The surface that this antibody Fv covered on its target, a transcriptional regulator, was largely helical, with hydrophobic side chains lying among lysines and arginines. All structures and binding effects described here were computed, not measured.

Target sequence: MTANEQIIALVKPEYLKKIPKIFRKHATESTCKLIAREHVDLYKAFEDGEPTESQKQEMTDLINGIFEERMKKHKMM

Starting design: VH: QVQLQESGPGLVKPSQTLSLTCSFSGFSEPLSDMAVGWIRQPSGKGLEWLAYIDSNDNTEYNPSLKSRLTISKDTSKNQVSLKITSVTAADTAVYFCARSNWFAFDYWGQGTLVTVSS VL: DIQMTQSTSSLSASVGDRVTITCRASQRIGNHLAWYQQKPGKAVKLLIYYASRLRSGVPSRFSGSGSGTDYTLTISSLQQEDFATYFCQQRYGFPVTFGQGTKLEIK

This is the structural model for those sequences.
Amino acid sequence: MTANEQIIALVKPEYLKKIPKIFRKHATESTCKLIAREHVDLYKAFEDGEPTESQKQEMTDLINGIFEERMKKHKMM
Amino acid sequence: QVQLQESGPGLVKPSQTLSLTCSFSGFSEPLSDMAVGWIRQPSGKGLEWLAYIDSNDNTEYNPSLKSRLTISKDTSKNQVSLKITSVTAADTAVYFCARSNWFAFDYWGQGTLVTVSS
Amino acid sequence: DIQMTQSTSSLSASVGDRVTITCRASQRIGNHLAWYQQKPGKAVKLLIYYASRLRSGVPSRFSGSGSGTDYTLTISSLQQEDFATYFCQQRYGFPVTFGQGTKLEIK
């Protein structure tokens, strides 16, 4: 699995279901691009293929927080 | 002030390639972080989605025109382009570009008319 | 393709009227529906997304409702600037498709 695939797998399914099906790939990949740019060391742990359980939890909180913020901005939560 | 502006040739002869450009200004995010689509409207008719390109340069095309369409992004010029090969009179329309957020096309250009005529 | 049908192509109304515009999908679309306003020579405006969510800056007289296959746009008290063509659009299935439009005209 790629780093992006591992990170996207951490998103809560209910968040993805609110995004139109044809745009889910864009939403998830653009979020991974943001994370790679702004959270370099955490992203690198996933690129290197062996993130710790602490790093997996940190990434889980990060990506779901980004989705929550975007959903709240658009009144979807 | 946020603006999308379409630019096109106005008149194109049948069998030629139609080239369209969408220019972006006033947005706080860079074009490299945007998804952009093209939509057309023949005179007196409905809207037809043509293509989009996302922030990772993934492209999607309307299947009915896919073999004739190419969408591309030039982030250094803040532009998105659409090419349509082998045009006919059926390609005569107003062409719009639009930015997509996750849920809808939230900003559109004013449109540019392209007429295909001998 | 998911067909979007706006059964009324043209509608006449007066300022102050309550207006309802309908849109039907050929299959269930999970509320992945938007409404747009189009005036000649002007950029298309997004009004409503996810069937019922009002875009920031759109007047509160606009509302959207519906689910499954049947969706409506309502203008509670029509204003002079609301005379335009209105399109629905689905994002549930590929390709993205639009309704044919409903032109709202001065009576």

Numbering is sequential along each chain; H: and L: mark the binder's heavy and light chains, and target residues have no prefix. In the starting model, CDR-H3 lay against hydrophobic residues including I19, F23 and F67. CDR-H1 and CDR-H2 met H26, E29 and K33, while the light chain covered K18 to I22 and H74 to M76.

When L:G93S was introduced into CDR-L3, the prediction was tighter binding. Serine, like glycine, only grazed I22. Elsewhere, H:S55 gained a hydrogen bond to H26 and H:F103 reached M71, while H:Y52 and L:V96 lost contacts with I22. The local contacts did not explain the gain, but this variant became the running best.

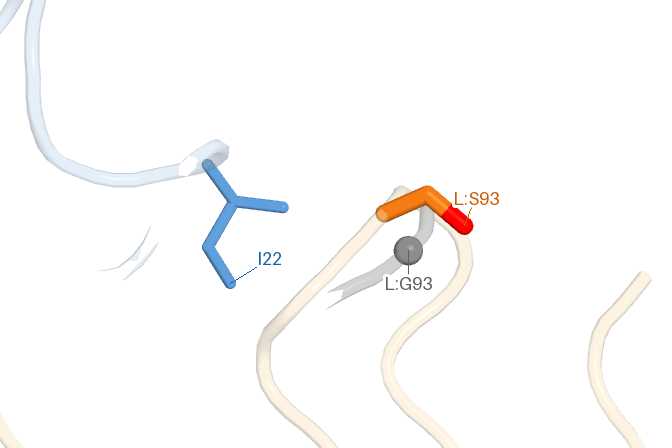
Close-up of L:G93S beside I22, with the old side chain in gray, the new one in orange and target residues in blue. Dashes in these pictures mark polar contacts in a single prediction; the text counts only contacts that most of the models share.

Predicted binding, given L:Y92D, stayed level. Aspartate at this CDR-L3 position kept the tyrosine's packing against K21 and added a salt bridge to it. The cost of stripping water from the charges may have cancelled their attraction, and tyrosine was retained.

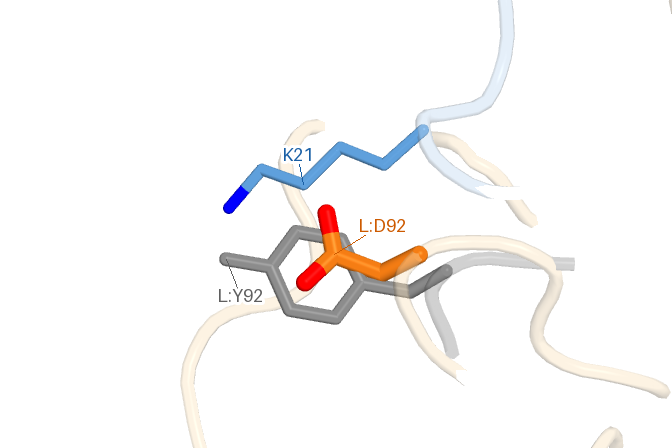
L:Y92D beside target residue K21.

The effect of H:W102L, in CDR-H3, was computed to be unfavorable. Tryptophan had rested against I19, A27, F67 and R70, whereas leucine reached only R70. The smaller side chain apparently could not span this largely hydrophobic patch, and it was set aside.

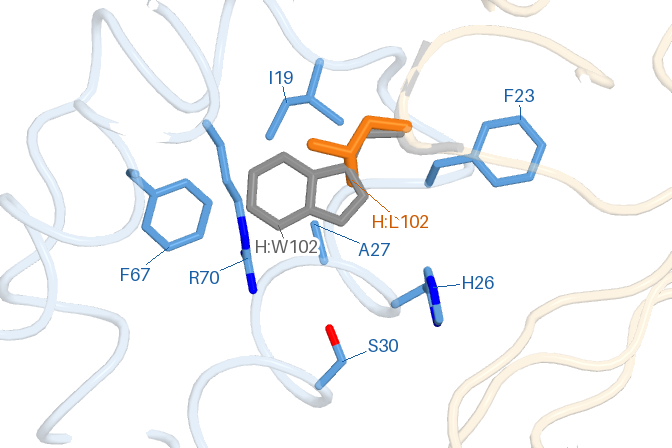
H:W102L among target residues including I19, A27, F67 and R70.

Introducing L:H32A into CDR-L1 gave looser modelled binding. Histidine had hydrogen-bonded to the K17 backbone and touched K18, I19 and P20; alanine kept only P20. A methyl group probably offered this lysine-rich stretch no polar interaction in exchange, and the running best was unchanged.

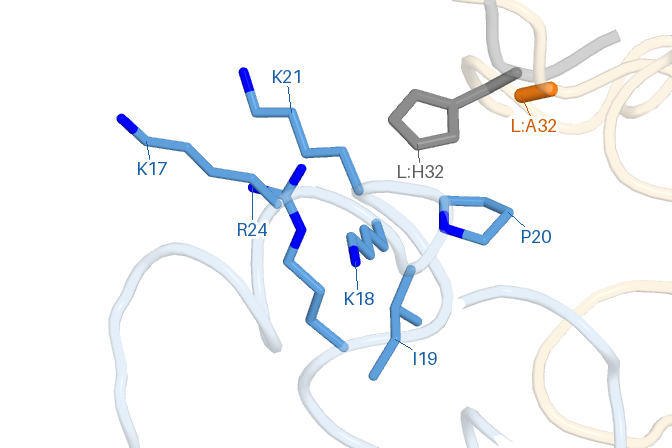
L:H32A with target residues K17 to K21 and R24.

With H:F103Y in CDR-H3, expected binding held steady. Tyrosine preserved the contacts with P20, H74 and M76 but lost I19 and M71, while L:H32 gained a hydrogen bond to R24. The added hydroxyl seemed to bring no net benefit in these mostly nonpolar surroundings, so phenylalanine stayed.

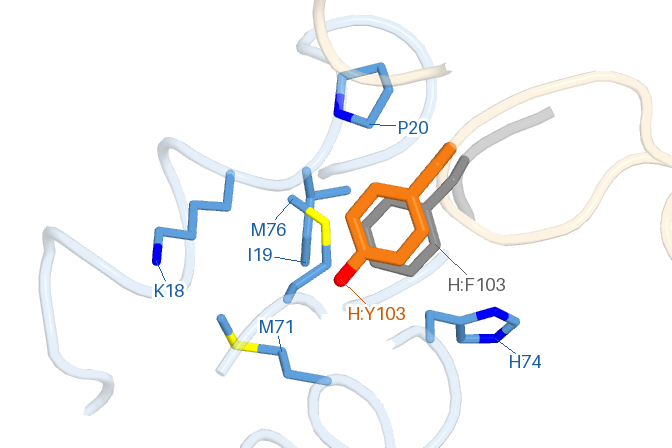
H:F103Y among target residues including I19, P20, M71, H74 and M76.

The CDR-H2 mutation H:N56H was unfavorable for predicted binding. Asparagine had hydrogen-bonded to E29, whereas histidine merely lay against E29 and K33, and neighboring H:S55 lost its backbone hydrogen bonds to H26 and K33. The bulkier ring probably disturbed this polar network, and it was not kept.

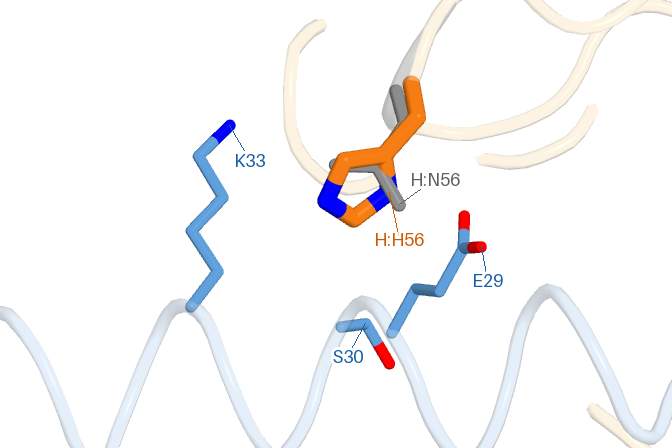
H:N56H with target residues E29, S30 and K33.

When L:L54D was placed in CDR-L2, computed binding was steady. Both side chains only brushed K75, suggesting that the new carboxylate was too peripheral to pair with the lysine. Leucine remained.

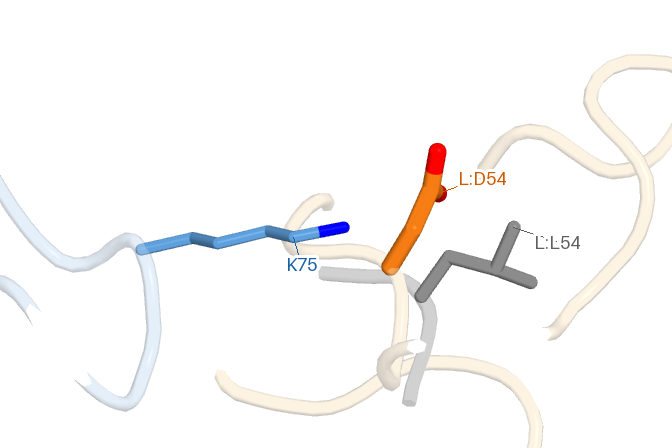
L:L54D near target residue K75.

Modelled binding, given H:S100Y in CDR-H3, stayed level. Tyrosine lay against F23, as serine had. Nearby, H:N101 gained a hydrogen bond to H74 and H:F103 exchanged P20 for K18. The large ring appeared to rearrange contacts without improving the overall fit, and it was not adopted.

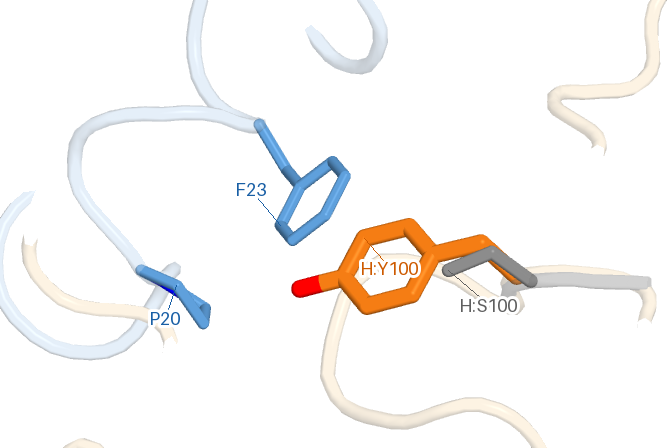
H:S100Y with target residues P20 and F23.

The predicted effect of L:H32D was favorable. Like alanine, aspartate kept P20 and gave up the histidine's contacts with K17, K18 and I19, so direct contacts did not explain the difference. Its negative charge plausibly complemented K17, K18, K21 and R24, a compensation that alanine could not provide. The mutation joined the running best.

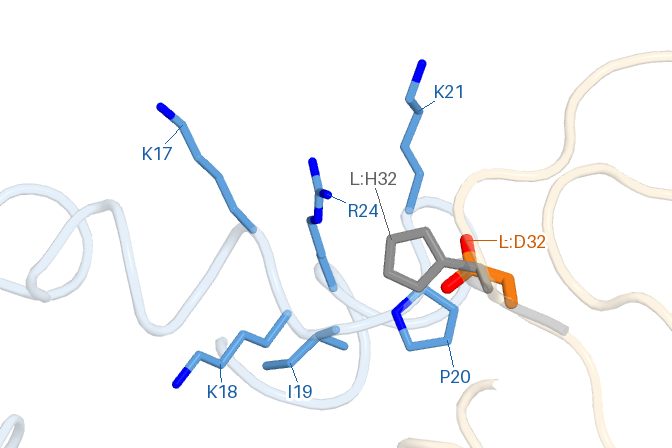
L:H32D with target residues K17 to K21 and R24.

Introducing L:Y50H into CDR-L2 left expected binding about the same. Either ring rested against M76, which suggested that this contact did not specifically require tyrosine. The running best stood.

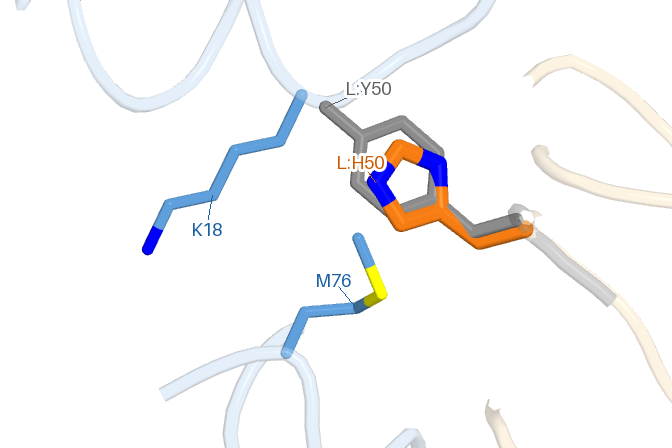
L:Y50H with target residues K18 and M76.

With H:W102F, predicted binding dropped sharply. Phenylalanine retained I19, A27 and R70 and added H26, but lost F67, while H:F103 lost P20. New light-chain contacts with F23 did not make up the difference. Since leucine had also failed to reach F67, the site seemed to need the full extent of the indole ring, and tryptophan was kept.

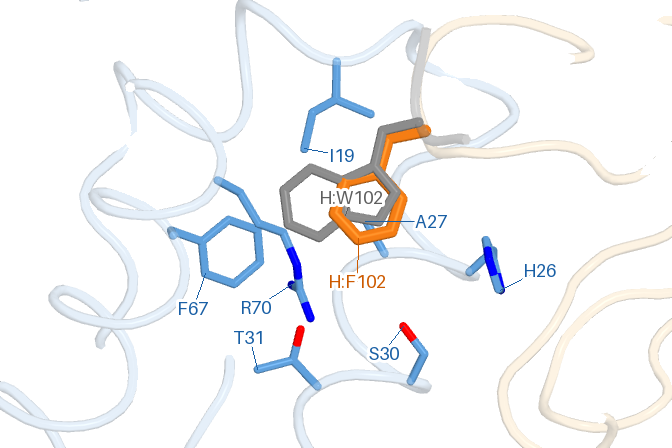
H:W102F among target residues including I19, H26, A27, F67 and R70.

The framework mutation L:Y49T was computed to favor binding. Tyrosine had pressed against H74 and hydrogen-bonded to its backbone, whereas threonine scarcely reached it. Elsewhere, H:S55 met S30 and L:F94 met F23, while H:N58 lost its hydrogen bond to E29. The smaller residue may have let the Fv settle differently, although the contacts gave no clear explanation. It was carried forward.

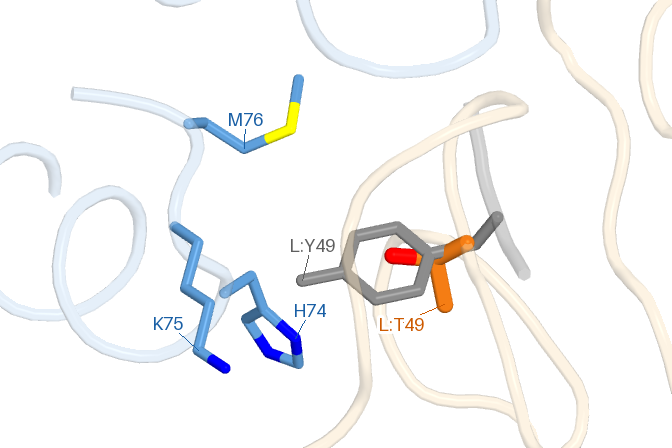
L:Y49T with target residues H74, K75 and M76.

When H:S32T was introduced into CDR-H1, the prediction was steady binding. Threonine kept the backbone hydrogen bond to K33 and formed a further hydrogen bond to that lysine. Competition from water may have made the addition worth little, and serine remained.

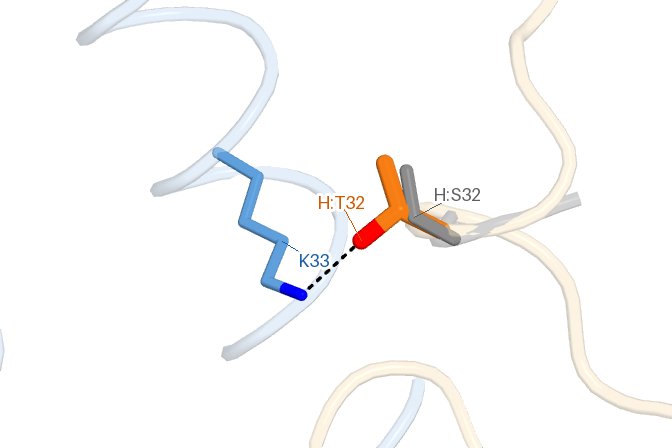
H:S32T beside target residue K33.

Modelled binding rose with H:S100V. In the running best, serine only skimmed F23 and H26, whereas valine sat against F23. H:N101 gained a hydrogen bond to H74, while binder contacts with P20, M71 and K75 were lost. That bond had also appeared in the tyrosine step without benefit, so a compact hydrophobic fit against F23 was the likelier explanation. Valine entered the running best.

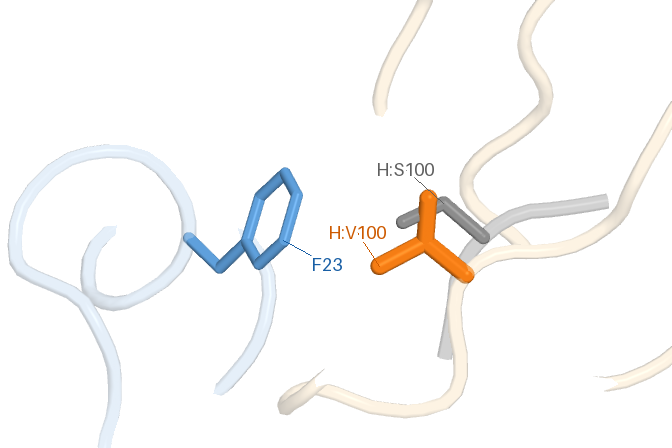
H:S100V beside target residue F23.

The effect of L:R53L, in CDR-L2, was predicted to be neutral. Leucine kept the arginine's contact with M76 but not with K75, and L:R91 picked up I22. Removing a positive charge near lysines may have offset the lost packing. Arginine stayed.

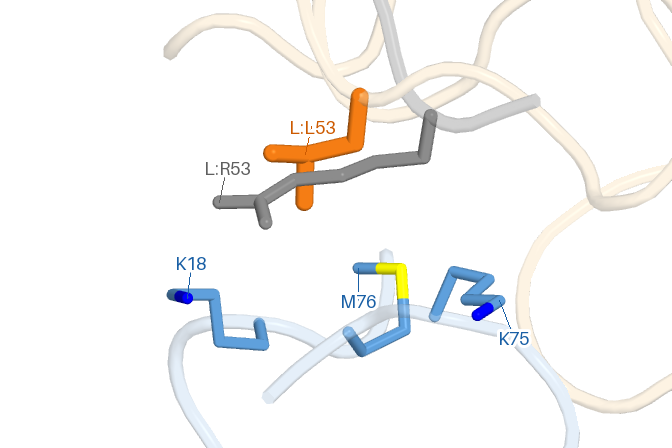
L:R53L with target residues K18, K75 and M76.

Introducing H:S32Q produced no clear change in computed binding. The backbone hydrogen bond to K33 persisted, as it had with threonine, implying that the side chain mattered little here. The mutation was not retained.

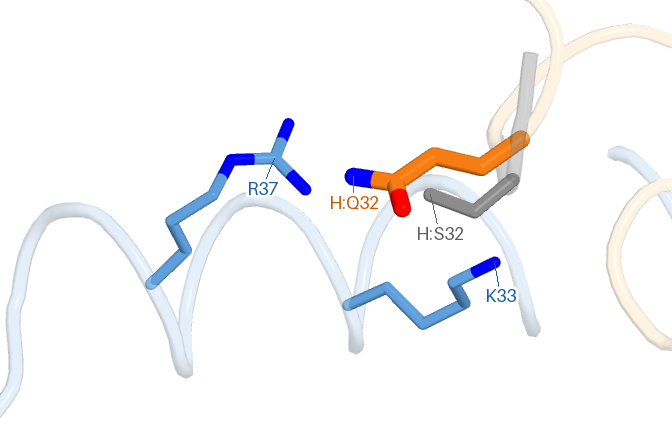
H:S32Q with target residues K33 and R37.

Predicted binding, given L:R91L in CDR-L3, rose. Arginine had lain against P20 and F23; leucine kept both, added I22 and formed backbone-to-backbone hydrogen bonds with K21 and I22. H:F103 also gained P20 and R70, and H:N58 recovered its bond to E29. An uncharged side chain probably suited this hydrophobic stretch amid basic residues and let the backbones approach. Leucine was kept.

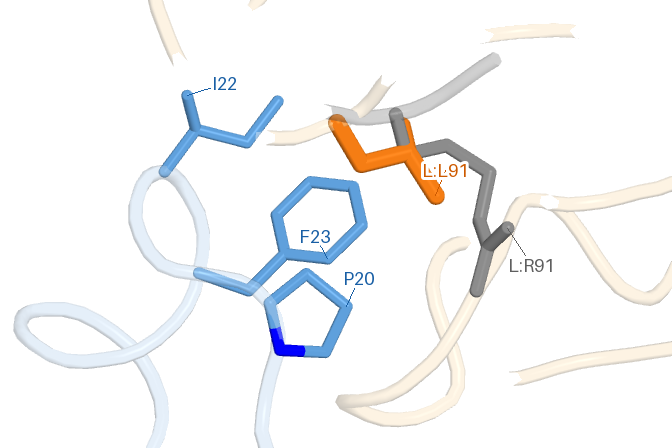
L:R91L with target residues P20, I22 and F23.

The best design overall carried H:S100V/L:H32D/L:Y49T/L:R91L/L:G93S. It was predicted to bind far better than the start, and its interface was modelled with confidence.

Final design: VH: QVQLQESGPGLVKPSQTLSLTCSFSGFSEPLSDMAVGWIRQPSGKGLEWLAYIDSNDNTEYNPSLKSRLTISKDTSKNQVSLKITSVTAADTAVYFCARVNWFAFDYWGQGTLVTVSS VL: DIQMTQSTSSLSASVGDRVTITCRASQRIGNDLAWYQQKPGKAVKLLITYASRLRSGVPSRFSGSGSGTDYTLTISSLQQEDFATYFCQQLYSFPVTFGQGTKLEIK

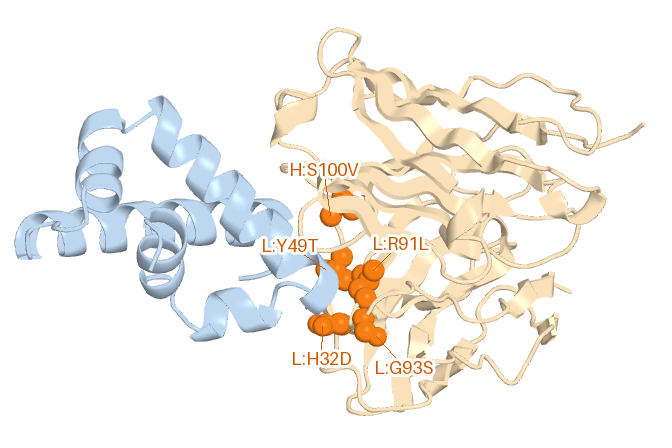
The whole final complex, with the target in pale blue, the binder in pale orange and side chains that differ from the start as orange spheres.

Taken together, the predictions favored a hydrophobic center with polar edges. Tryptophan at H:102 spanned I19, A27, F67 and R70, an aromatic ring at H:103 covered P20, H74 and M76, and aliphatic residues at H:100 and L:91 fitted around F23. At the edges, they favored asparagine at H:56 to hydrogen-bond with E29, aspartate at L:32 beside the lysine-rich stretch and, for less evident reasons, threonine at L:49 and serine at L:93. The substitutions tried at H:32, L:50, L:53, L:54 and L:92 made little difference, even when they added a salt bridge or hydrogen bond. The changes to avoid were histidine at H:56, alanine at L:32 and, above all, a smaller residue in place of H:W102.